Student: How can a binder hold an exposed strand edge and the greasy patch beside it, with acidic residues on the rim? The target is a halobacterial output domain-containing protein from Natronomonas.

Target: MLMSVLGEIVEAIAEAKGVDSAELEIQLQEYVDTDAIRSLVAHQGDSWSLQFETPNHIVRVTGHNVVIVDGSERQRLA

Starting 84-residue minibinder: SKYLSLVYDDFLIIDEEYKKAKEGEVIEREVNVEDKDGKKYNIPAEIVKKDGKYQVTFRIPQEQKSLLEILADFYEAGYLRFLN

Computed backbone of the complex, before any changes:
Amino acid sequence: MLMSVLGEIVEAIAEAKGVDSAELEIQLQEYVDTDAIRSLVAHQGDSWSLQFETPNHIVRVTGHNVVIVDGSERQRLA
Amino acid sequence: SKYLSLVYDDFLIIDEEYKKAKEGEVIEREVNVEDKDGKKYNIPAEIVKKDGKYQVTFRIPQEQKSLLEILADFYEAGYLRFLN
Repeated sequence: MLMSVLGEIVEAIAEAKGVDSAELEIQLQEYVDTDAIRSLVAHQGDSWSLQFETPNHIVRVTGHNVVIVDGSERQRLA
Repeated sequence: SKYLSLVYDDFLIIDEEYKKAKEGEVIEREVNVEDKDGKKYNIPAEIVKKDGKYQVTFRIPQEQKSLLEILADFYEAGYLRFLN
């Protein structure tokens, strides 16, 4: 089963915090338009990058299937 | 206040004003967008010419994060329009 892009972002943040994603309680929609992320991943080419902040991290998602947290690559989107 | 940053790379812009830009020149403009209900927005953008193509960066206040979906849909349409 393919993990959603939002699930990949949550896992990347959990990894940066050193916790299991099941223990991380974050509501991404508080910080970024989650429908927009889905649209970018689903309907766009690969020439985009989106950066947003959560309380303790700077998160960047790229059209090259990369999730970066605080400047460190954490996840590759499938 | 916090911001979201959306960057489009390698974008082709057909407006003649931007074709005159020098390599590395930063142009600040507003993008005029319209939602499904016909409501219009002006979103500030930074445009940089690099290697004959354009990088467009939108900085969106977090309290206006819903504009991000509009910009994502606009990119899918394959063009951007800017106010003079």

Tutor: The binder pairs its first strand with the target's edge and lays its second helix alongside. Every structure, gain, loss and tie here is computed rather than measured. Each mutant builds on the parent, the best design so far.

Student: Is the binder with p.Asp9Ser, p.Gln62Phe and p.Leu68Gln an upgrade or a downgrade?

Tutor: A large predicted downgrade, with no reliable docking. In the parent, Leu68 rests on target Asp33, Ala36 and Leu50, while Gln62 hydrogen-bonds to target backbone. Burying an amide or losing those bonds could each hurt.

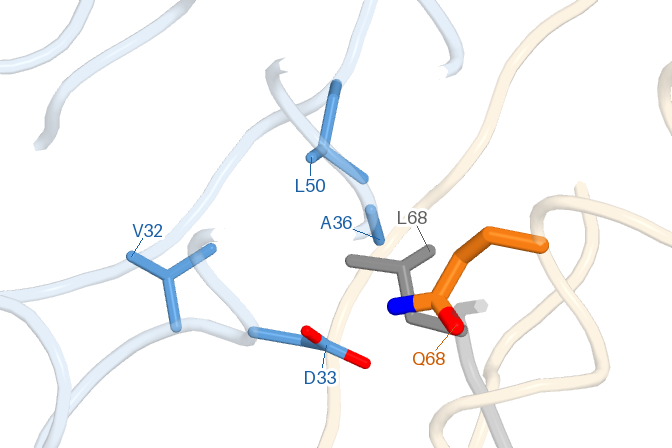
Binder p.Leu68Gln near target Val32, Ala36 and Leu50, with the old side chain gray, the new orange and target residues blue. Each close-up shows one of several predicted models, with close polar atoms joined by dashes; some don't hold up in repeat predictions, and the text doesn't count them.

Student: Should I expect p.Leu6Ala, p.Ser66Pro and p.Glu76Tyr to boost binding?

Tutor: No, expect a steep decline and an uncertain pose. Alanine probably leaves a gap where Leu6 meets target Leu40 and Leu50, proline may distort the helix, and Glu76's hydrogen bond to target His43 is at risk.

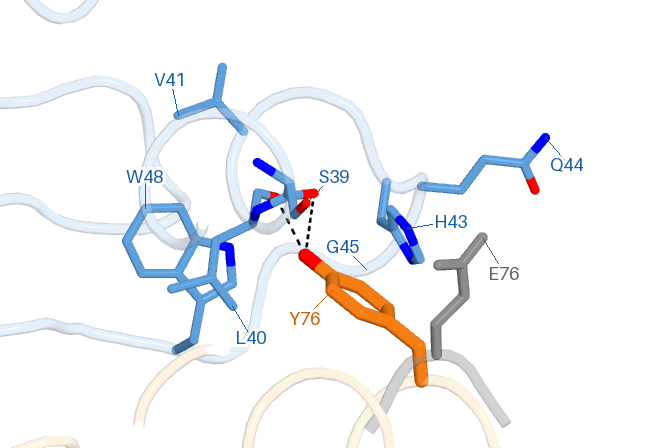
Binder p.Glu76Tyr near target Ser39, Leu40 and His43.

Student: With p.Leu6Asn, p.Tyr8Phe and p.Glu76Leu, would it lose grip?

Tutor: Yes, its predicted grip loosens greatly, leaving no trustworthy pose. Polar asparagine against the target's leucines is my suspect, since phenylalanine keeps the ring that Tyr8 lays on target Trp48.

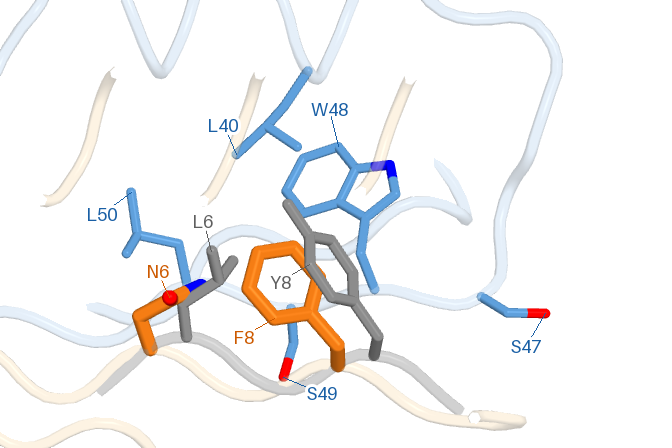
Binder p.Leu6Asn and p.Tyr8Phe near target Leu40, Trp48 and Leu50.

Student: Suppose p.Leu68Tyr were present. Would this be a poorer binder?

Tutor: Yes, far poorer in the model, which cannot place it confidently. The space by target Ala36 and Leu50 seems to suit leucine better than a bulky, hydroxyl-tipped ring.

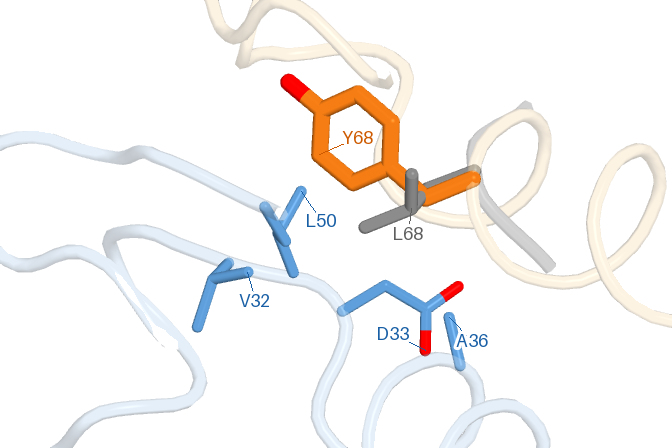
Binder p.Leu68Tyr, laid onto the parent's pose, near target Ala36 and Leu50.

Student: Would p.Leu4Glu help it engage the target?

Tutor: No, it should hinder engagement badly, and no dependable pose emerges. Leu4 covers target Val32 and Phe52, where a carboxylate would probably shed water without finding a partner.

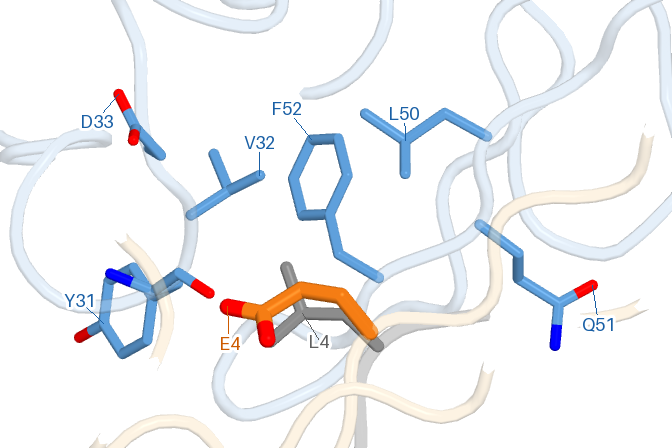
Binder p.Leu4Glu near target Val32 and Phe52.

Student: Which way does binding move with p.Leu68Phe, p.Glu69Asn and p.Glu76Val?

Tutor: Sharply downward, by prediction. Phe68 newly reaches target Val32 and Leu40, and Asn69 removes a charge near target Asp33 and Asp35, but Val76 loses the hydrogen bond to target His43. That loss, or crowding by the ring, may outweigh any benefit.

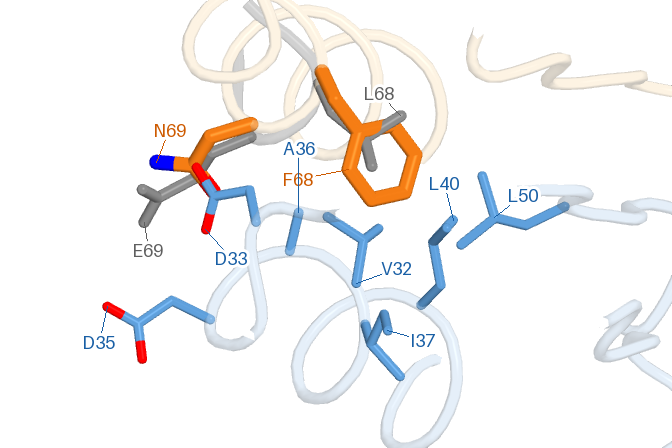
Binder p.Leu68Phe and p.Glu69Asn near target Asp35, Ala36 and Leu40.

Student: Are p.Leu4Ile and p.Val7Gln an upgrade or a downgrade?

Tutor: A predicted upgrade, and this becomes the parent. Ile4 still covers target Val32 and Phe52, and Gln7 keeps the backbone pairing with target Ser49. Isoleucine's liking for strands might help, but the unchanged contacts don't explain the gain.

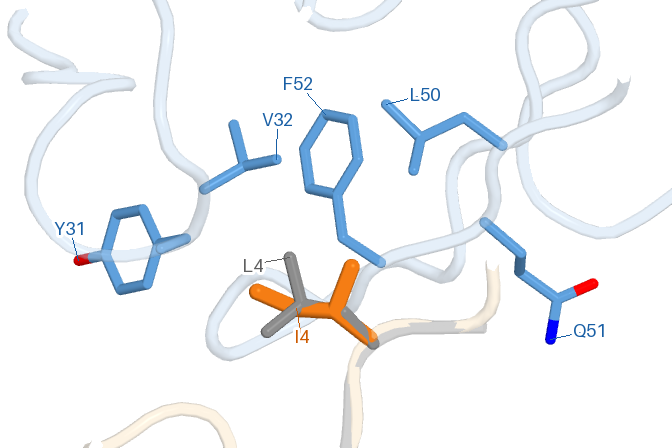
Binder p.Leu4Ile near target Val32 and Phe52.

Student: Should p.Asp9Asn, p.Gln62Glu and p.Lys65Asn boost binding?

Tutor: No, expect a decline. Asn9 still pairs with target Ser47, but Glu62 loses the hydrogen bonds to the backbone of target Tyr31 and Glu53, perhaps because glutamate cannot donate them. Asn65 touches target Asp33, where lysine lay on Val32.

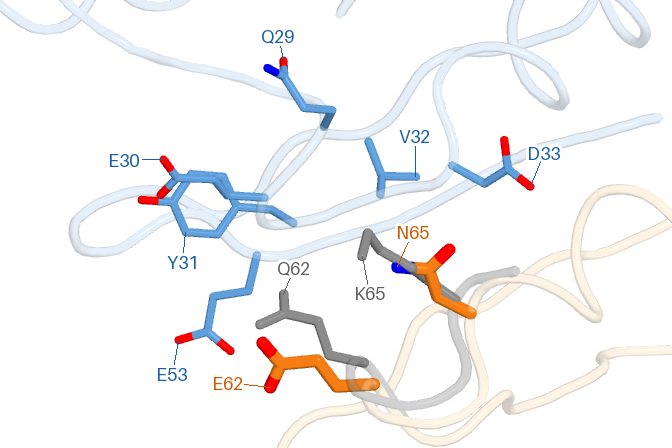
Binder p.Lys65Asn and p.Gln62Glu near target Tyr31, Val32, Asp33 and Glu53.

Student: Would p.Leu6Phe and p.Glu76Tyr loosen its grip?

Tutor: Yes, its modelled grip loosens. Phe6 adds target Trp48 to Leu40 and Leu50, and Tyr76 still touches target His43, but binder Asp10 loses a hydrogen bond to target Ser47. Neither mutation can be singled out.

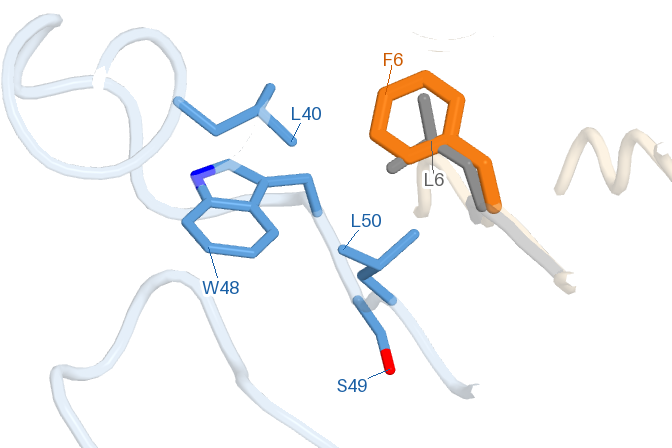
Binder p.Leu6Phe near target Leu40, Trp48 and Leu50.

Student: Suppose it carried p.Ile4Tyr, p.Asp9Thr and p.Glu69Ile. Would it be poorer?

Tutor: Yes, poorer by prediction. Tyr4 keeps isoleucine's partners, Thr9 stays bonded to target Ser47, and Ile69 removes a repulsive charge. However, binder Gln62 and Lys65 leave target Tyr31 and Val32, possibly displaced by the larger ring.

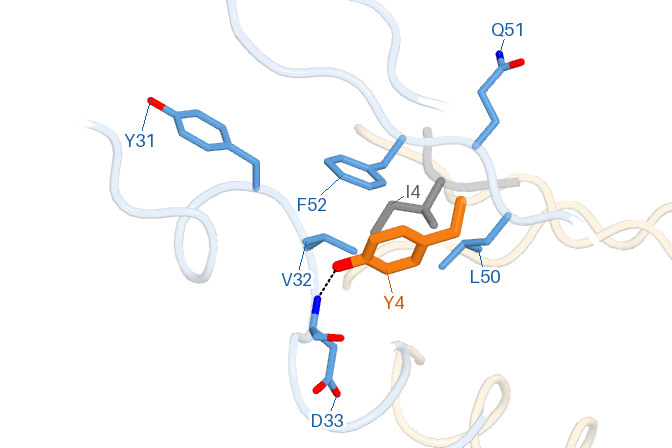
Binder p.Ile4Tyr near target Tyr31, Val32 and Phe52.

Student: Would p.Lys2Gln, p.Asp73Arg and p.Glu76Val help engagement?

Tutor: No, predicted engagement seems unaffected, so the parent stays. Gln2 only grazes target Glu53, where lysine rested, Arg73 brushes target Gln44, and Val76 maintains contact with target His43. These rim positions look fairly tolerant.

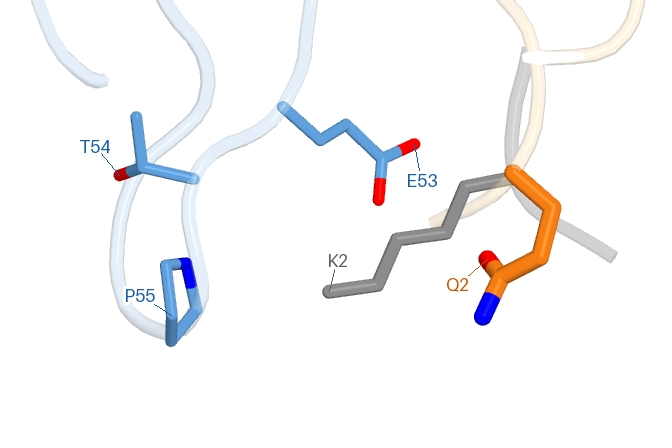
Binder p.Lys2Gln near target Glu53.

Student: Which way does binding go with p.Leu68Phe and p.Glu76Leu?

Tutor: Far downward in the model. Phe68 adds target Val32, Ile37 and Leu40, and Leu76 adds target Ser39. More contact need not mean better fit: every ring tried at 68 accompanies a large loss, suggesting crowding.

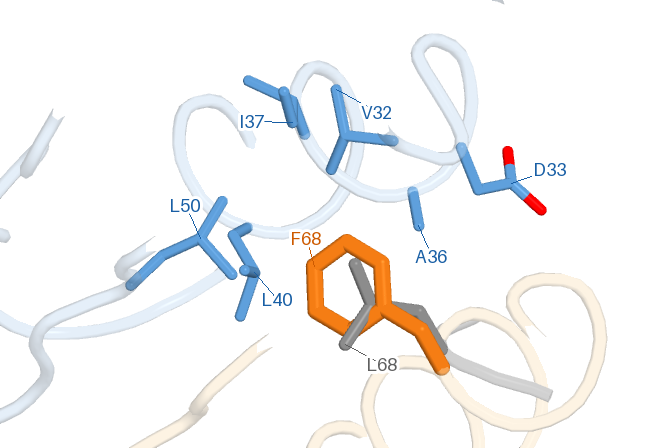
Binder p.Leu68Phe near target Val32, Ile37 and Leu40.

Student: Are p.Ile4Thr and p.Gln7Thr an upgrade or a downgrade?

Tutor: A severe predicted downgrade, without a convincing pose. Position 7 pairs through its backbone, so I suspect Thr4, which is branched like isoleucine but smaller and more polar against target Val32 and Phe52.

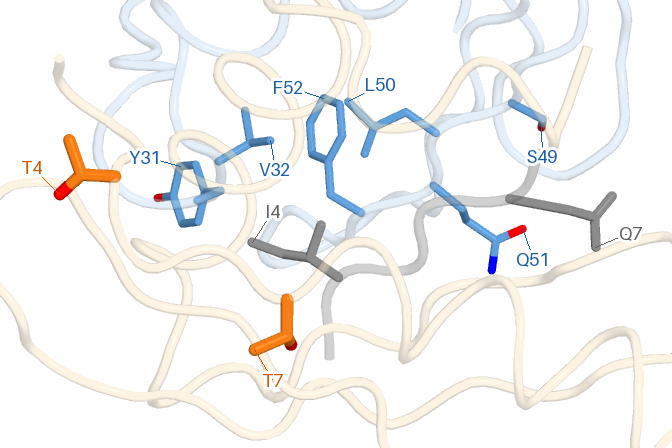
Binder p.Ile4Thr and p.Gln7Thr, laid onto the parent's pose, near target Val32, Ser49 and Phe52.

Student: Should I expect a boost from p.Lys65Leu?

Tutor: No, expect a large decline. Leucine keeps target Val32 and adds Asp33, but binder Gln62 leaves target Tyr31 and bonds to Glu30's backbone. Lysine may fit because its stem covers grease while its charge suits acidic surroundings.

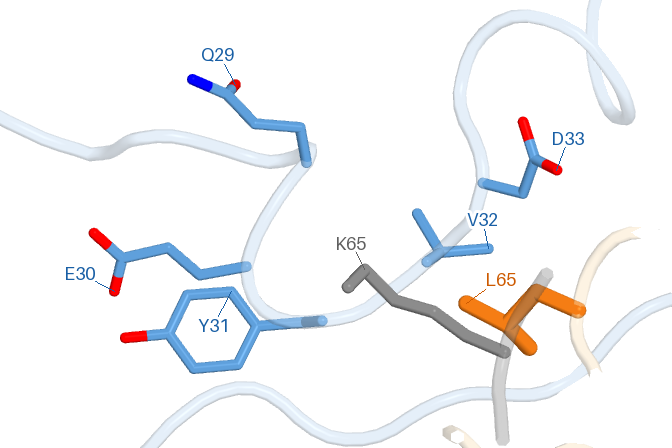
Binder p.Lys65Leu near target Glu30, Val32 and Asp33.

Student: With p.Leu6Phe, p.Tyr8Ile and p.Glu69Lys, would it lose grip?

Tutor: No, its predicted grip tightens, making this the parent. Lys69 replaces a repelled glutamate and lies against target Asp35. Phe6 reaches target Trp48, which Ile8 now hardly touches, and binder Tyr75 settles onto target Leu40 and Trp48, hydrogen-bonding to Ser47. Charge reversal plausibly helps, and shrinking residue 8 may make room for the rings, but the credit cannot be divided.

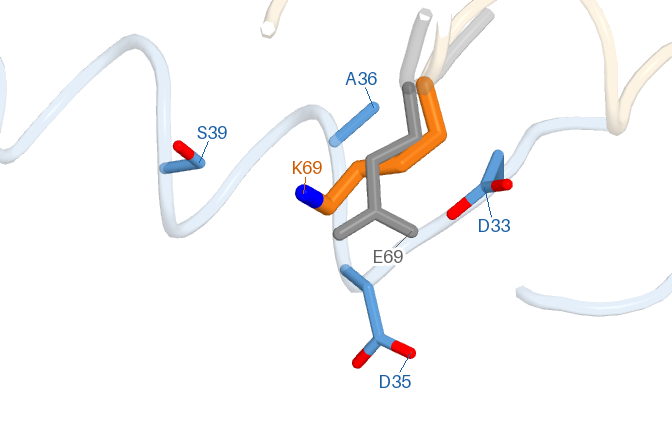
Binder p.Glu69Lys near target Asp33, Asp35 and Ala36.

Student: Suppose p.Arg29Ser were present. Would it be a poorer binder?

Tutor: No, a better one by prediction, and it is kept. Neither side chain at this second-strand position steadily touches the target, and binder Tyr75 loses its bond to target Ser47, so the contacts offer no explanation.

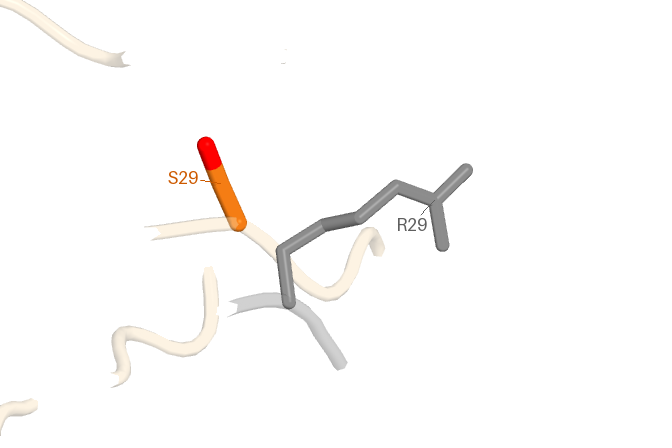
Binder p.Arg29Ser, with no target residue close enough to draw.

Student: Which design is best overall, and what does this target want?

Tutor: That last mutant, predicted to bind far better than the start. It carries p.Leu4Ile, p.Leu6Phe, p.Val7Gln, p.Tyr8Ile, p.Arg29Ser and p.Glu69Lys.

Final sequence: SKYISFQIDDFLIIDEEYKKAKEGEVIESEVNVEDKDGKKYNIPAEIVKKDGKYQVTFRIPQEQKSLLKILADFYEAGYLRFLN

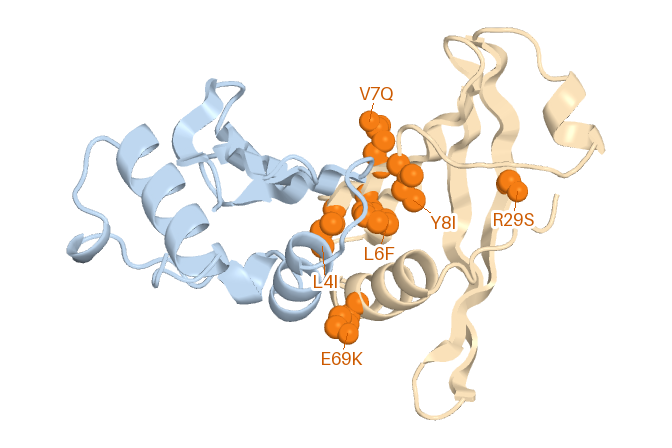
The final complex, target pale blue and binder pale orange, with side chains that differ from the start as orange spheres.

Tutor: The predictions favor a strand whose residues 5, 7 and 9 pair with the backbone of target Gln51, Ser49 and Ser47. Beside it, they favor an aliphatic residue at 4 against target Val32, and a sizeable hydrophobe at 6 against Leu40 and Leu50, with phenylalanine succeeding in company with Ile8 and Lys69.

Elsewhere on the binder, they favor Gln62 for bonding to target backbone, leucine at 68, Ala72 and Tyr75 over target Leu40, and lysines at 65 and 69 by the acidic rim. They argue against polar residues at 4, 6 or 68, rings at 68, and trading Lys65 for leucine.